The target is an HTH arsR-type domain-containing protein.

Target sequence: MEPSRPFASRRLLRAIEAALGRDGSITPLSLAELPKKMGVLSQEKRFLTFTFLLHAPSALTSQEIAEAIKDQHSNVLRNLHVLTAENLLVVEQDPVTSIYRYAINRITVGQIVAYFTVT

Starting minibinder sequence: GEDEEELIEILKEFLDEEELEKFRKKIKKELKKFEKKFGEEALEELVEFVKSVFEYIKENKDKFEKIGLEVKEILIILGFLLIDLFFYALQ

Predicted structure:
């Protein structure tokens, strides 16, 4: 079997490279790694959490995320931990307040996209 | 648009009618938002890319099913993920 590789237009490739801060240096995610990350994202609440953060302008606390997606805080926190453990998110702790904030791991997102956009 | 129907055609192999209608309703909304923001040409490019990803996954379904994932779940999730990523990336 000789499956075709996905293809993206030059416009889409340039947009992704610019948005993710990479100039074509991102190593594509391996085929062995892709299914596990997709599996983590296949749970409805984890997917909602992840896509909400993708569009967020800054890192957010678990309470802010729970309020935005209208889910219980304990569920959100559990899903944030799973996503972070799979390197789909990064977590930062404010050194003064000790408050945790979560954001998209742009390196991992870039690796997922690179898997599908490299010829 | 009719762009969502190109994706639906691939998904018909994997989804029943109820699942297809749920996907159609949601994806139509997301594609319409994308087209409004970035124009018809950008939307066509996005849809062609998503289609090519769907075909790739279909051709490699055994690799994904080995880890217990159903192809239909992967297609649905990845379809929306790519749209969201390019919506973010183009703005």
């Amino acid at each position: 079997m000789e499956p075709s590789r996905p293809f993206a237009s030059r416009r889409l490739l340039r947009a992704i490279e610019a948005a993710l801060g990479r100039d074509g240096s991102i190593t594509p995610l391996s085929l062995a790694e892709l299914p596990k990350k997709m599996g983590v994202l296949s749970q409805e609440k984890r997917f909602l959490t992840f896509t909400f953060l993708l569009h967020a302008p800054s890192a957010l606390t678990s309470q802010e995320i729970a309020e935005a997606i209208k889910d219980q805080h304990s569920n959100v926190l559990r899903n944030l931990h799973v996503l972070t453990a799979e390197n789909l998110l990064v977590v930062e702790q404010d050194p003064v307040t000790s408050i945790y904030r979560y954001a998209i791991n742009r390196i991992t997102v870039g690796q997922i996209v690179a898997y599908f956009t490299v010829t | 648009g009719e762009d969502e129907e190109e994706l639906i055609e691939i998904l018909k192999e994997f989804l029943d009618e109820e699942e297809l209608e749920k996907f159609r309703k949601k994806i139509k909304k997301e594609l319409k938002k994308f087209e409004k923001k970035f124009g018809e040409e950008a939307l066509e490019e996005l849809v062609e890319f998503v289609k090519s990803v769907f075909e790739y996954i279909k051709e490699n379904k055994d690799k994904f099913e080995k880890i217990g994932l159903e192809v239909k779940e992967i297609l649905i999730i990845l379809g929306f993920l790519l749209i969201d990523l390019f919506f973010y990336a183009l703005q």

All structures and effects on binding described here are computed predictions, not measurements.

The first mutant combines L69Y and F86L. The binder's Leu69, in a loop, rests on target Pro35, while Phe86, in helix 4, lies against target Leu12 and Ile16. The pair is predicted to be harmful, so the starting design remains the current lead. Both new residues keep these partners and Tyr69 adds target Gly39, but binder Glu41 loses its salt bridge to target Arg11. Neither substitution can be blamed individually.

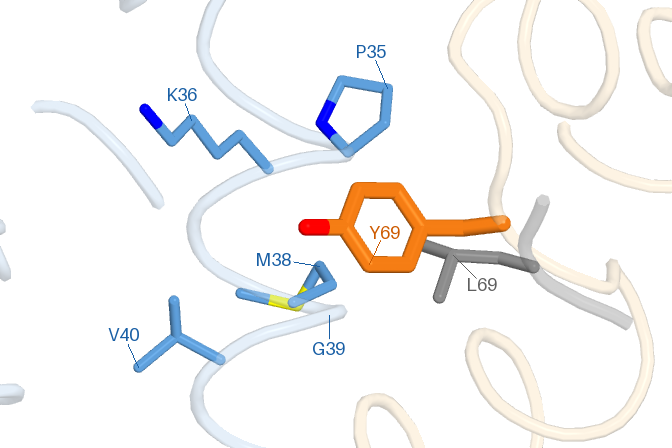
L69Y near target Pro35 and Gly39, with the old side chain in gray, the new one in orange and target residues in blue. The close-ups each come from a single predicted structure, whose polar contacts are dashed; the text follows the consensus of the predictions, so the two can differ.

L82N replaces a helix 4 leucine that has no lasting contact with the target. It is predicted to be very harmful, and the binder can no longer be placed reliably. Lost contacts at this position cannot explain the result, although the leucine may support the binder's own fold in this design.

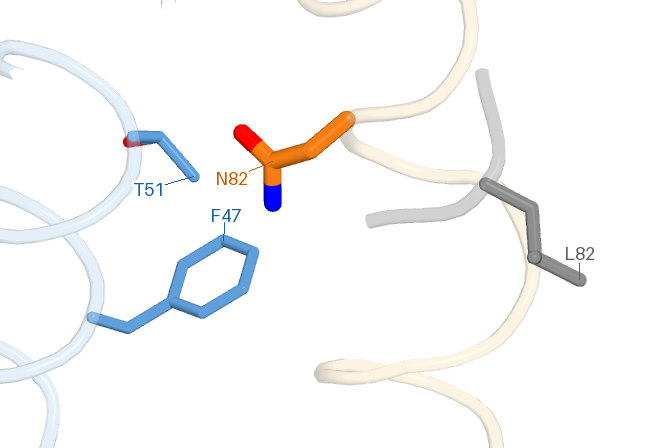
L82N, overlaid on the earlier design's pose, near target Phe47 and Thr51.

In helix 3, V53Q alters a valine that sits against target Pro6 and Phe116. The prediction is that it is harmful. Gln53 only grazes target Arg5, Phe116 and Thr117, and the binder's neighbouring Ser52 loses its hydrogen bond to the backbone of target Phe7. In this setting, the longer polar side chain seems to unsettle packing along the target's N-terminal segment.

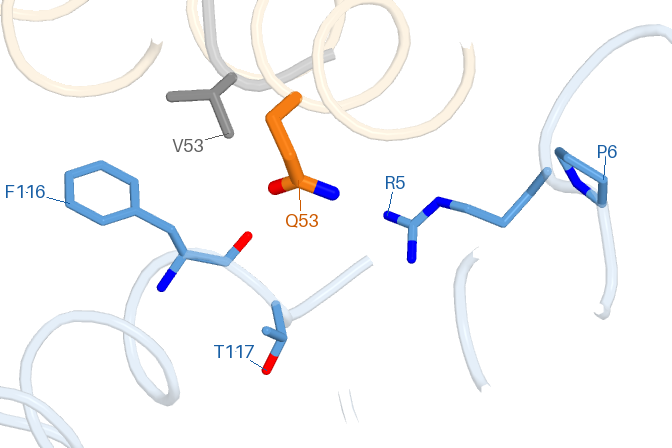
V53Q among target Arg5, Pro6, Phe116 and Thr117.

Leu78 of binder helix 4 touches target Met38 and Phe116, and L78Y gives it an aromatic ring. This mutant is predicted to be strongly harmful. No dependable binding arrangement emerges, perhaps because a snug hydrophobic site cannot accommodate tyrosine's bulk and hydroxyl group.

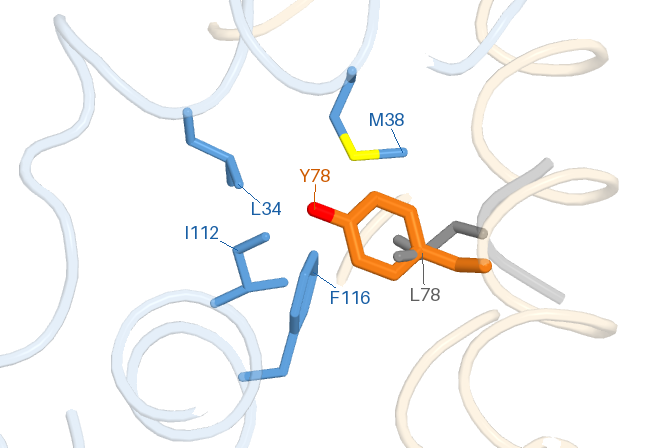
L78Y with target Leu34, Met38, Ile112 and Phe116.

E45Q removes the charge from a helix 3 glutamate that forms a salt bridge with target Arg11 and a hydrogen bond with target Ser9. A harmful effect is predicted. Gln45 merely brushes those residues and target Leu12. A neutral amide cannot form a salt bridge, and the starting design appears to benefit from this one.

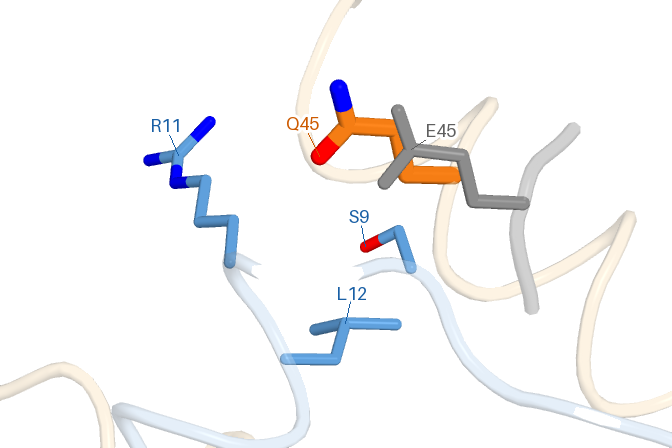
E45Q beside target Ser9, Arg11 and Leu12.

The next mutant carries Y56F and L90V. Binder Tyr56, in helix 3, lies along target Ser4 to Pro6 and hydrogen-bonds to target Arg5 and Tyr115, while Leu90, in helix 4, meets target Arg11 and Ala15. Together the substitutions are predicted to be very harmful, leaving the binder's placement uncertain. Removal of the tyrosine hydroxyl is a plausible cause, but the shorter Val90 may also contribute.

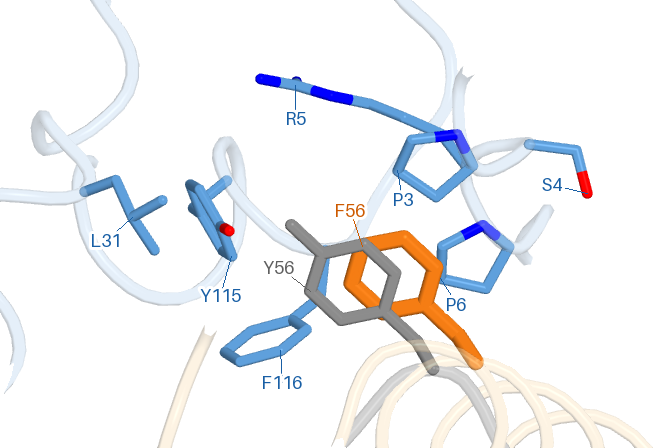
Y56F with target Ser4, Arg5, Pro6 and Tyr115.

E45Q is then paired with E59F, also in helix 3. Binder Glu45 engages target Ser9 and Arg11, whereas Glu59 only skims target Pro3 and Ser4. The combination is predicted to be harmful. Phe59 settles against target Met1 to Pro3, but Gln45 makes only faint contacts and binder Glu41 also loses its salt bridge to target Arg11. Packing on a probably flexible chain end apparently does not make up for this.

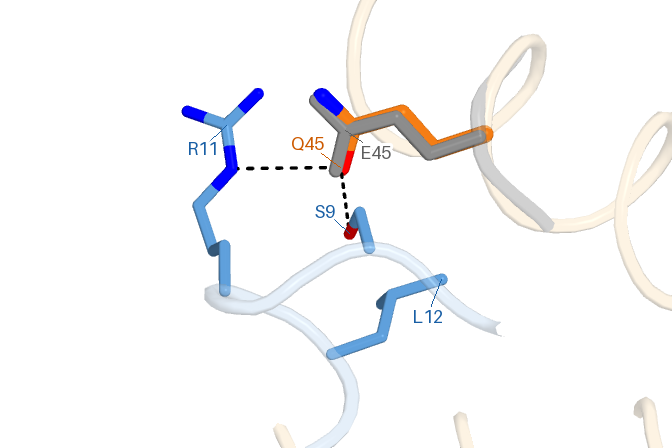
E45Q with target Ser9, Arg11 and Leu12.

Y56L and F86L exchange two aromatic residues for leucine: the tyrosine that hydrogen-bonds to target Arg5 and Tyr115, and the phenylalanine that covers target Leu12 and Ile16. This is predicted to be harmful. The modelled complex is too uncertain to assign new contacts, and either lost hydrogen bonds or reduced packing surface could be responsible.

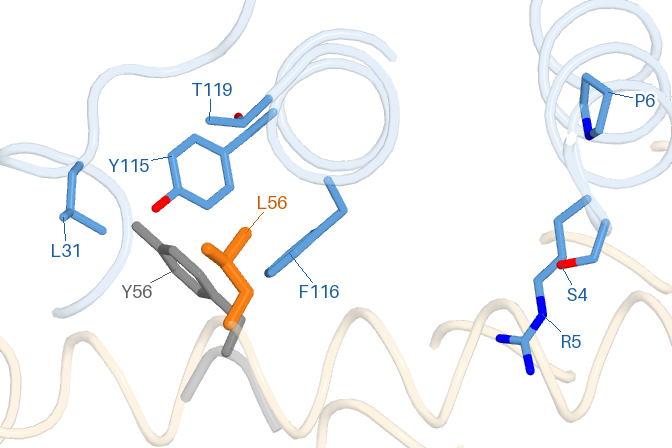
Y56L near target Arg5, Pro6, Tyr115 and Phe116.

E45P changes the binder glutamate that pairs with target Arg11, and the accompanying Y88G changes a helix 4 tyrosine that touches target Ala19 and hydrogen-bonds to target Arg106. The mutant is predicted to be severely harmful and has no well-defined bound position. Besides removing these interactions, proline and glycine both tend to destabilize helices, so the fold itself may suffer.

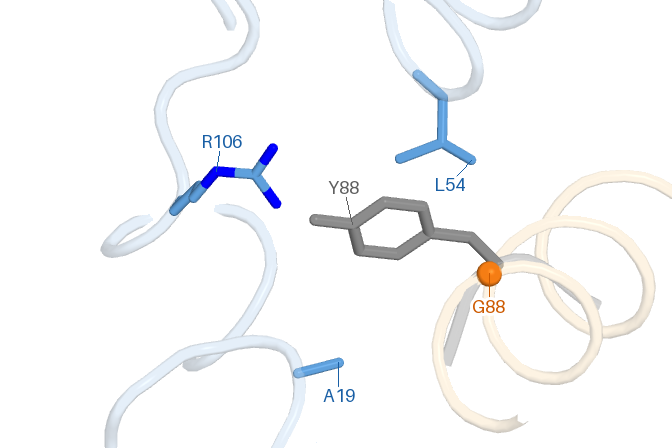
Y88G, overlaid on the earlier design's pose, near target Ala19, Leu54 and Arg106.

F80V shrinks a helix 4 residue that leans on target Phe47. The substitution is predicted to be helpful, and this mutant becomes the current lead. Val80 still reaches Phe47. Elsewhere, binder Leu69 gains target Leu34 and binder Leu82 gains target Val113, while some packing is lost, including that of binder Leu81 on target Phe50. A smaller hydrophobic group may allow the helix to seat more comfortably.

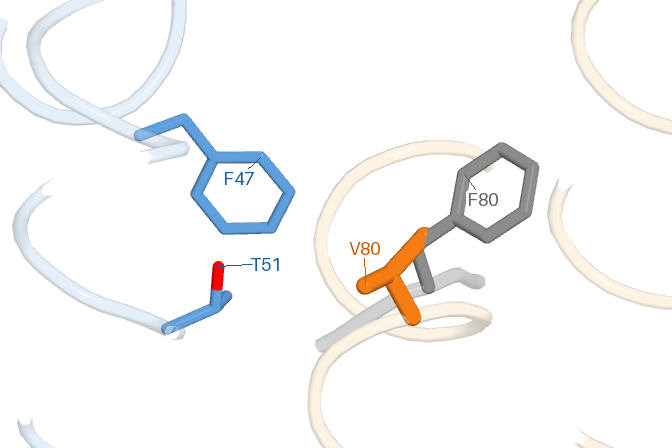
F80V beside target Phe47 and Thr51.

On this background, I57V and E73D each shorten a side chain by one carbon. Binder Ile57, in helix 3, contacts target Phe116, and Glu73, in helix 4, is at the edge of contact with target Ser42. The pair is predicted to be very helpful and is carried forward. Val57 retains Phe116, Asp73 now rests against Ser42, and binder Ile74 and Leu81 gain hydrophobic partners (target Met38 for the former, Phe50 and Val113 for the latter). The shorter side chains may permit a closer fit, although their separate contributions are unknown.

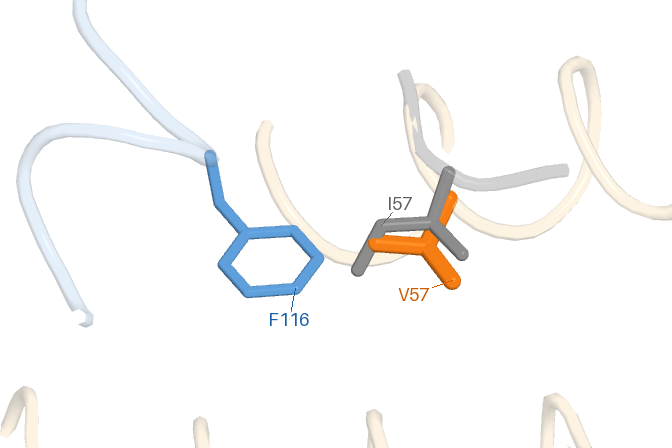
I57V next to target Phe116.

K26H and F38H introduce histidines at helix 2 positions that have no consistent contact with the target. They are predicted to be highly harmful. His26 just brushes target His55, and His38 still has no regular partner on the target. The contacts do not account for the outcome, which might instead reflect disturbed packing within the binder.

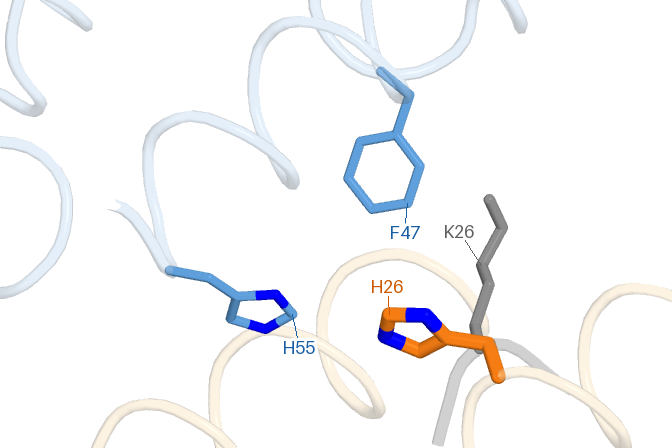
K26H near target Phe47 and His55.

Another mutant joins F64W to I77Q. In the current lead, Phe64 of helix 3 lies against target Tyr115 and Phe116, and Ile77 of helix 4 nestles among target Met38, Leu41, Ser42 and Phe47. The predicted effect is very harmful. Trp64 contacts target Pro35 instead, while Gln77 keeps Ser42 and Phe47 but loses Met38 and Leu41. The larger ring may not fit the original site, and a polar amide probably suits the hydrophobic patch poorly; either could dominate.

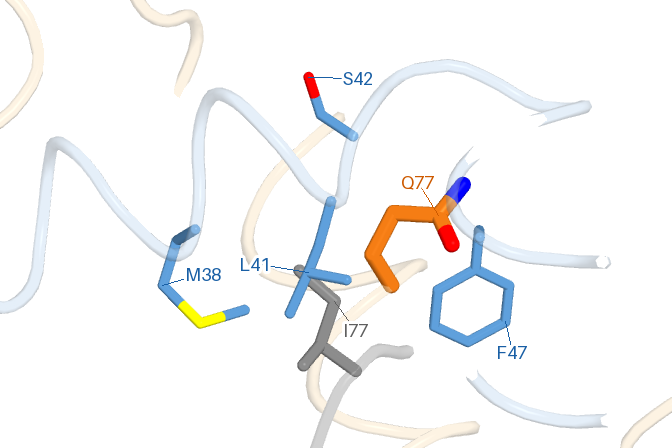
I77Q among target Met38, Leu41, Ser42 and Phe47.

V53Q and L82N are next applied together. In the current lead, Val53 only lightly touches target Phe116 and Thr117, and Leu82 makes similarly marginal contact with target Val113. The pair is predicted to be helpful, and both substitutions join the current lead. Gln53 lies against Phe116 and hydrogen-bonds to Thr117, while Asn82 and binder Phe49 both meet Val113. Each substitution alone is predicted to be harmful in the starting design, so the intervening changes may have repositioned these sites, or the two amides may depend on each other.

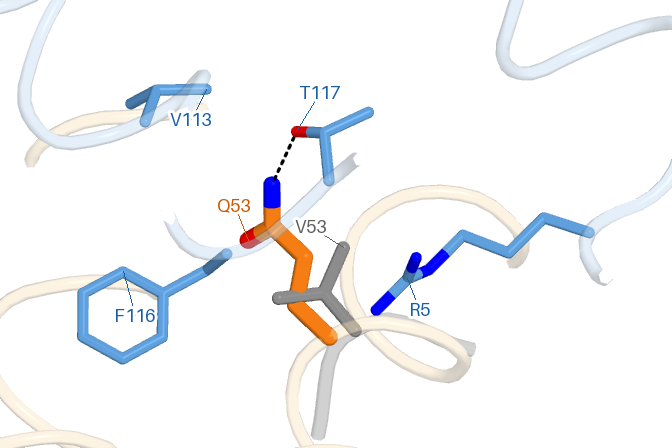
V53Q with target Arg5, Val113, Phe116 and Thr117.

E45Q is now combined with F86Y. Binder Glu45 touches target Ala8 and pairs with target Arg11, while Phe86 sits on target Leu12 and Ile16. The mutant is predicted to be harmless but no real gain, and it is not kept. Gln45 disengages from the target, Tyr86 preserves the ring's contacts, and binder Leu85 gains target Arg106. The salt bridge may matter less in this design, or the tyrosine may offset its loss.

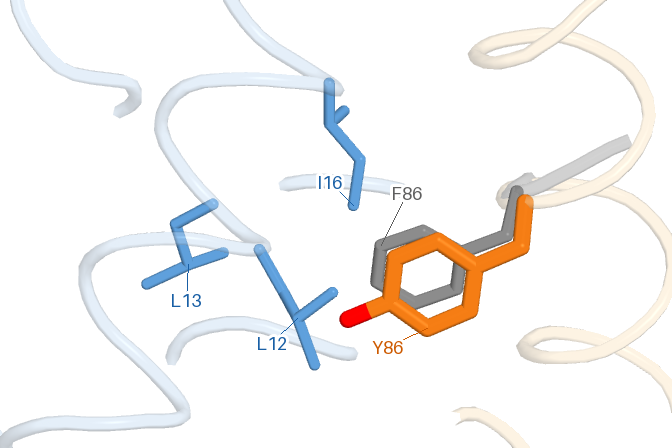
F86Y beside target Leu12, Leu13 and Ile16.

S52Q and I74N affect helices 3 and 4, respectively. Binder Ser52 has only glancing contact with target Arg5 and Ser9, whereas Ile74 presses against target Met38 and Phe116. These substitutions are predicted to be strongly harmful. Gln52 scarcely reaches target Pro6, and Asn74 keeps only a tenuous contact with Met38. Loss of the isoleucine's hydrophobic packing seems the likelier cause, though it is not tested alone.

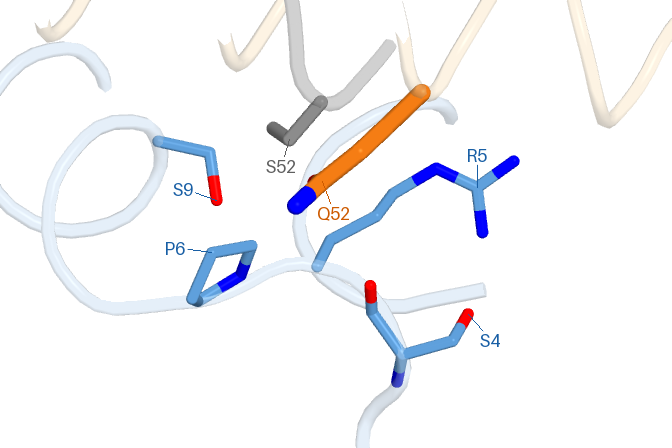
S52Q near target Ser4, Arg5, Pro6 and Ser9.

D73N neutralizes the helix 4 aspartate that abuts target Ser42. It is predicted to be harmless, with essentially no change, and the current lead keeps Asp73. Asn73 makes the same contact, which suggests that a negative charge is not needed here.

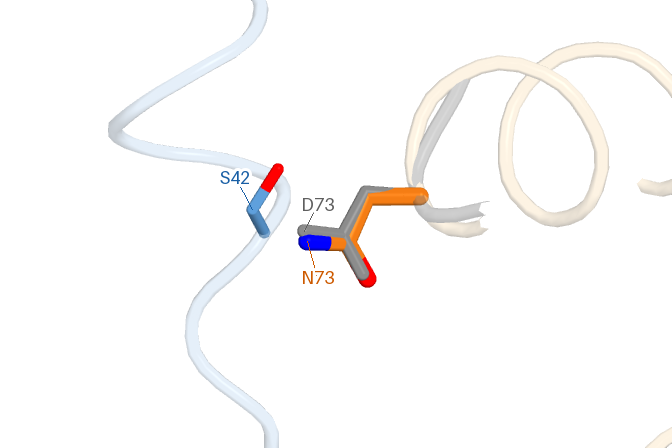
D73N next to target Ser42.

The best design overall carries V53Q, I57V, E73D, F80V and L82N. Collectively, these are predicted to be very helpful relative to the starting design, and the interface is modelled with confidence.

Final binder sequence: GEDEEELIEILKEFLDEEELEKFRKKIKKELKKFEKKFGEEALEELVEFVKSQFEYVKENKDKFEKIGLEVKDILIILGVLNIDLFFYALQ

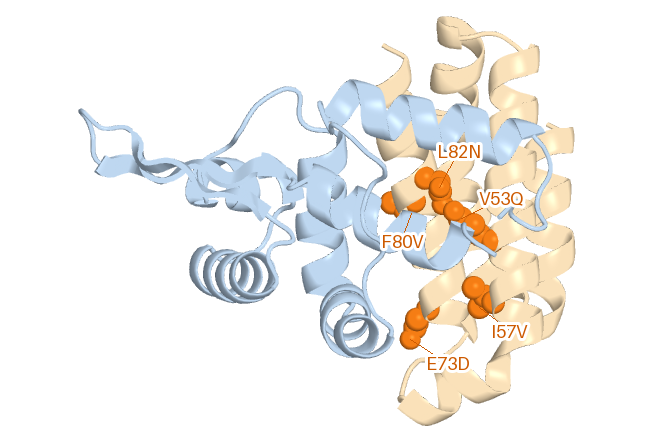
The whole final complex, with the target in pale blue, the binder in pale orange and side chains that differ from the start as orange spheres.

For this target, the predictions favor a mainly hydrophobic face built from binder helices 3 and 4. Binder Tyr56, Val57, Phe64, Ile74 and Leu78 gather around target Phe116, while binder Leu69, Ile74 and Ile77 cover target Met38. Binder Phe49, Leu81, Leu85, Phe86 and Tyr88 extend the face across target Leu12, Ile16, Ala19, Phe50, Val109 and Val113. Compact side chains are favored at some binder positions, namely valine at 80 and, tested as a pair, valine at 57 with aspartate at 73, where asparagine serves equally well.

Polar groups appear best placed where they find a partner: binder Gln53 hydrogen-bonds to target Thr117, and binder Glu45 and Asp84 form salt bridges with target Arg11 and Arg106, respectively. Their value can depend on the surrounding design, since Gln53 and Asn82 are favored only together in the later background, and Glu45 can be replaced there when Tyr86 is also present. The predictions argue against tyrosine at binder position 78. With less certainty, because the substitutions come in pairs, they also disfavor polar residues at 74 and 77, tryptophan at 64, loss of Tyr56, leucine at 86, histidines at 26 and 38, and proline or glycine within the contacting helices.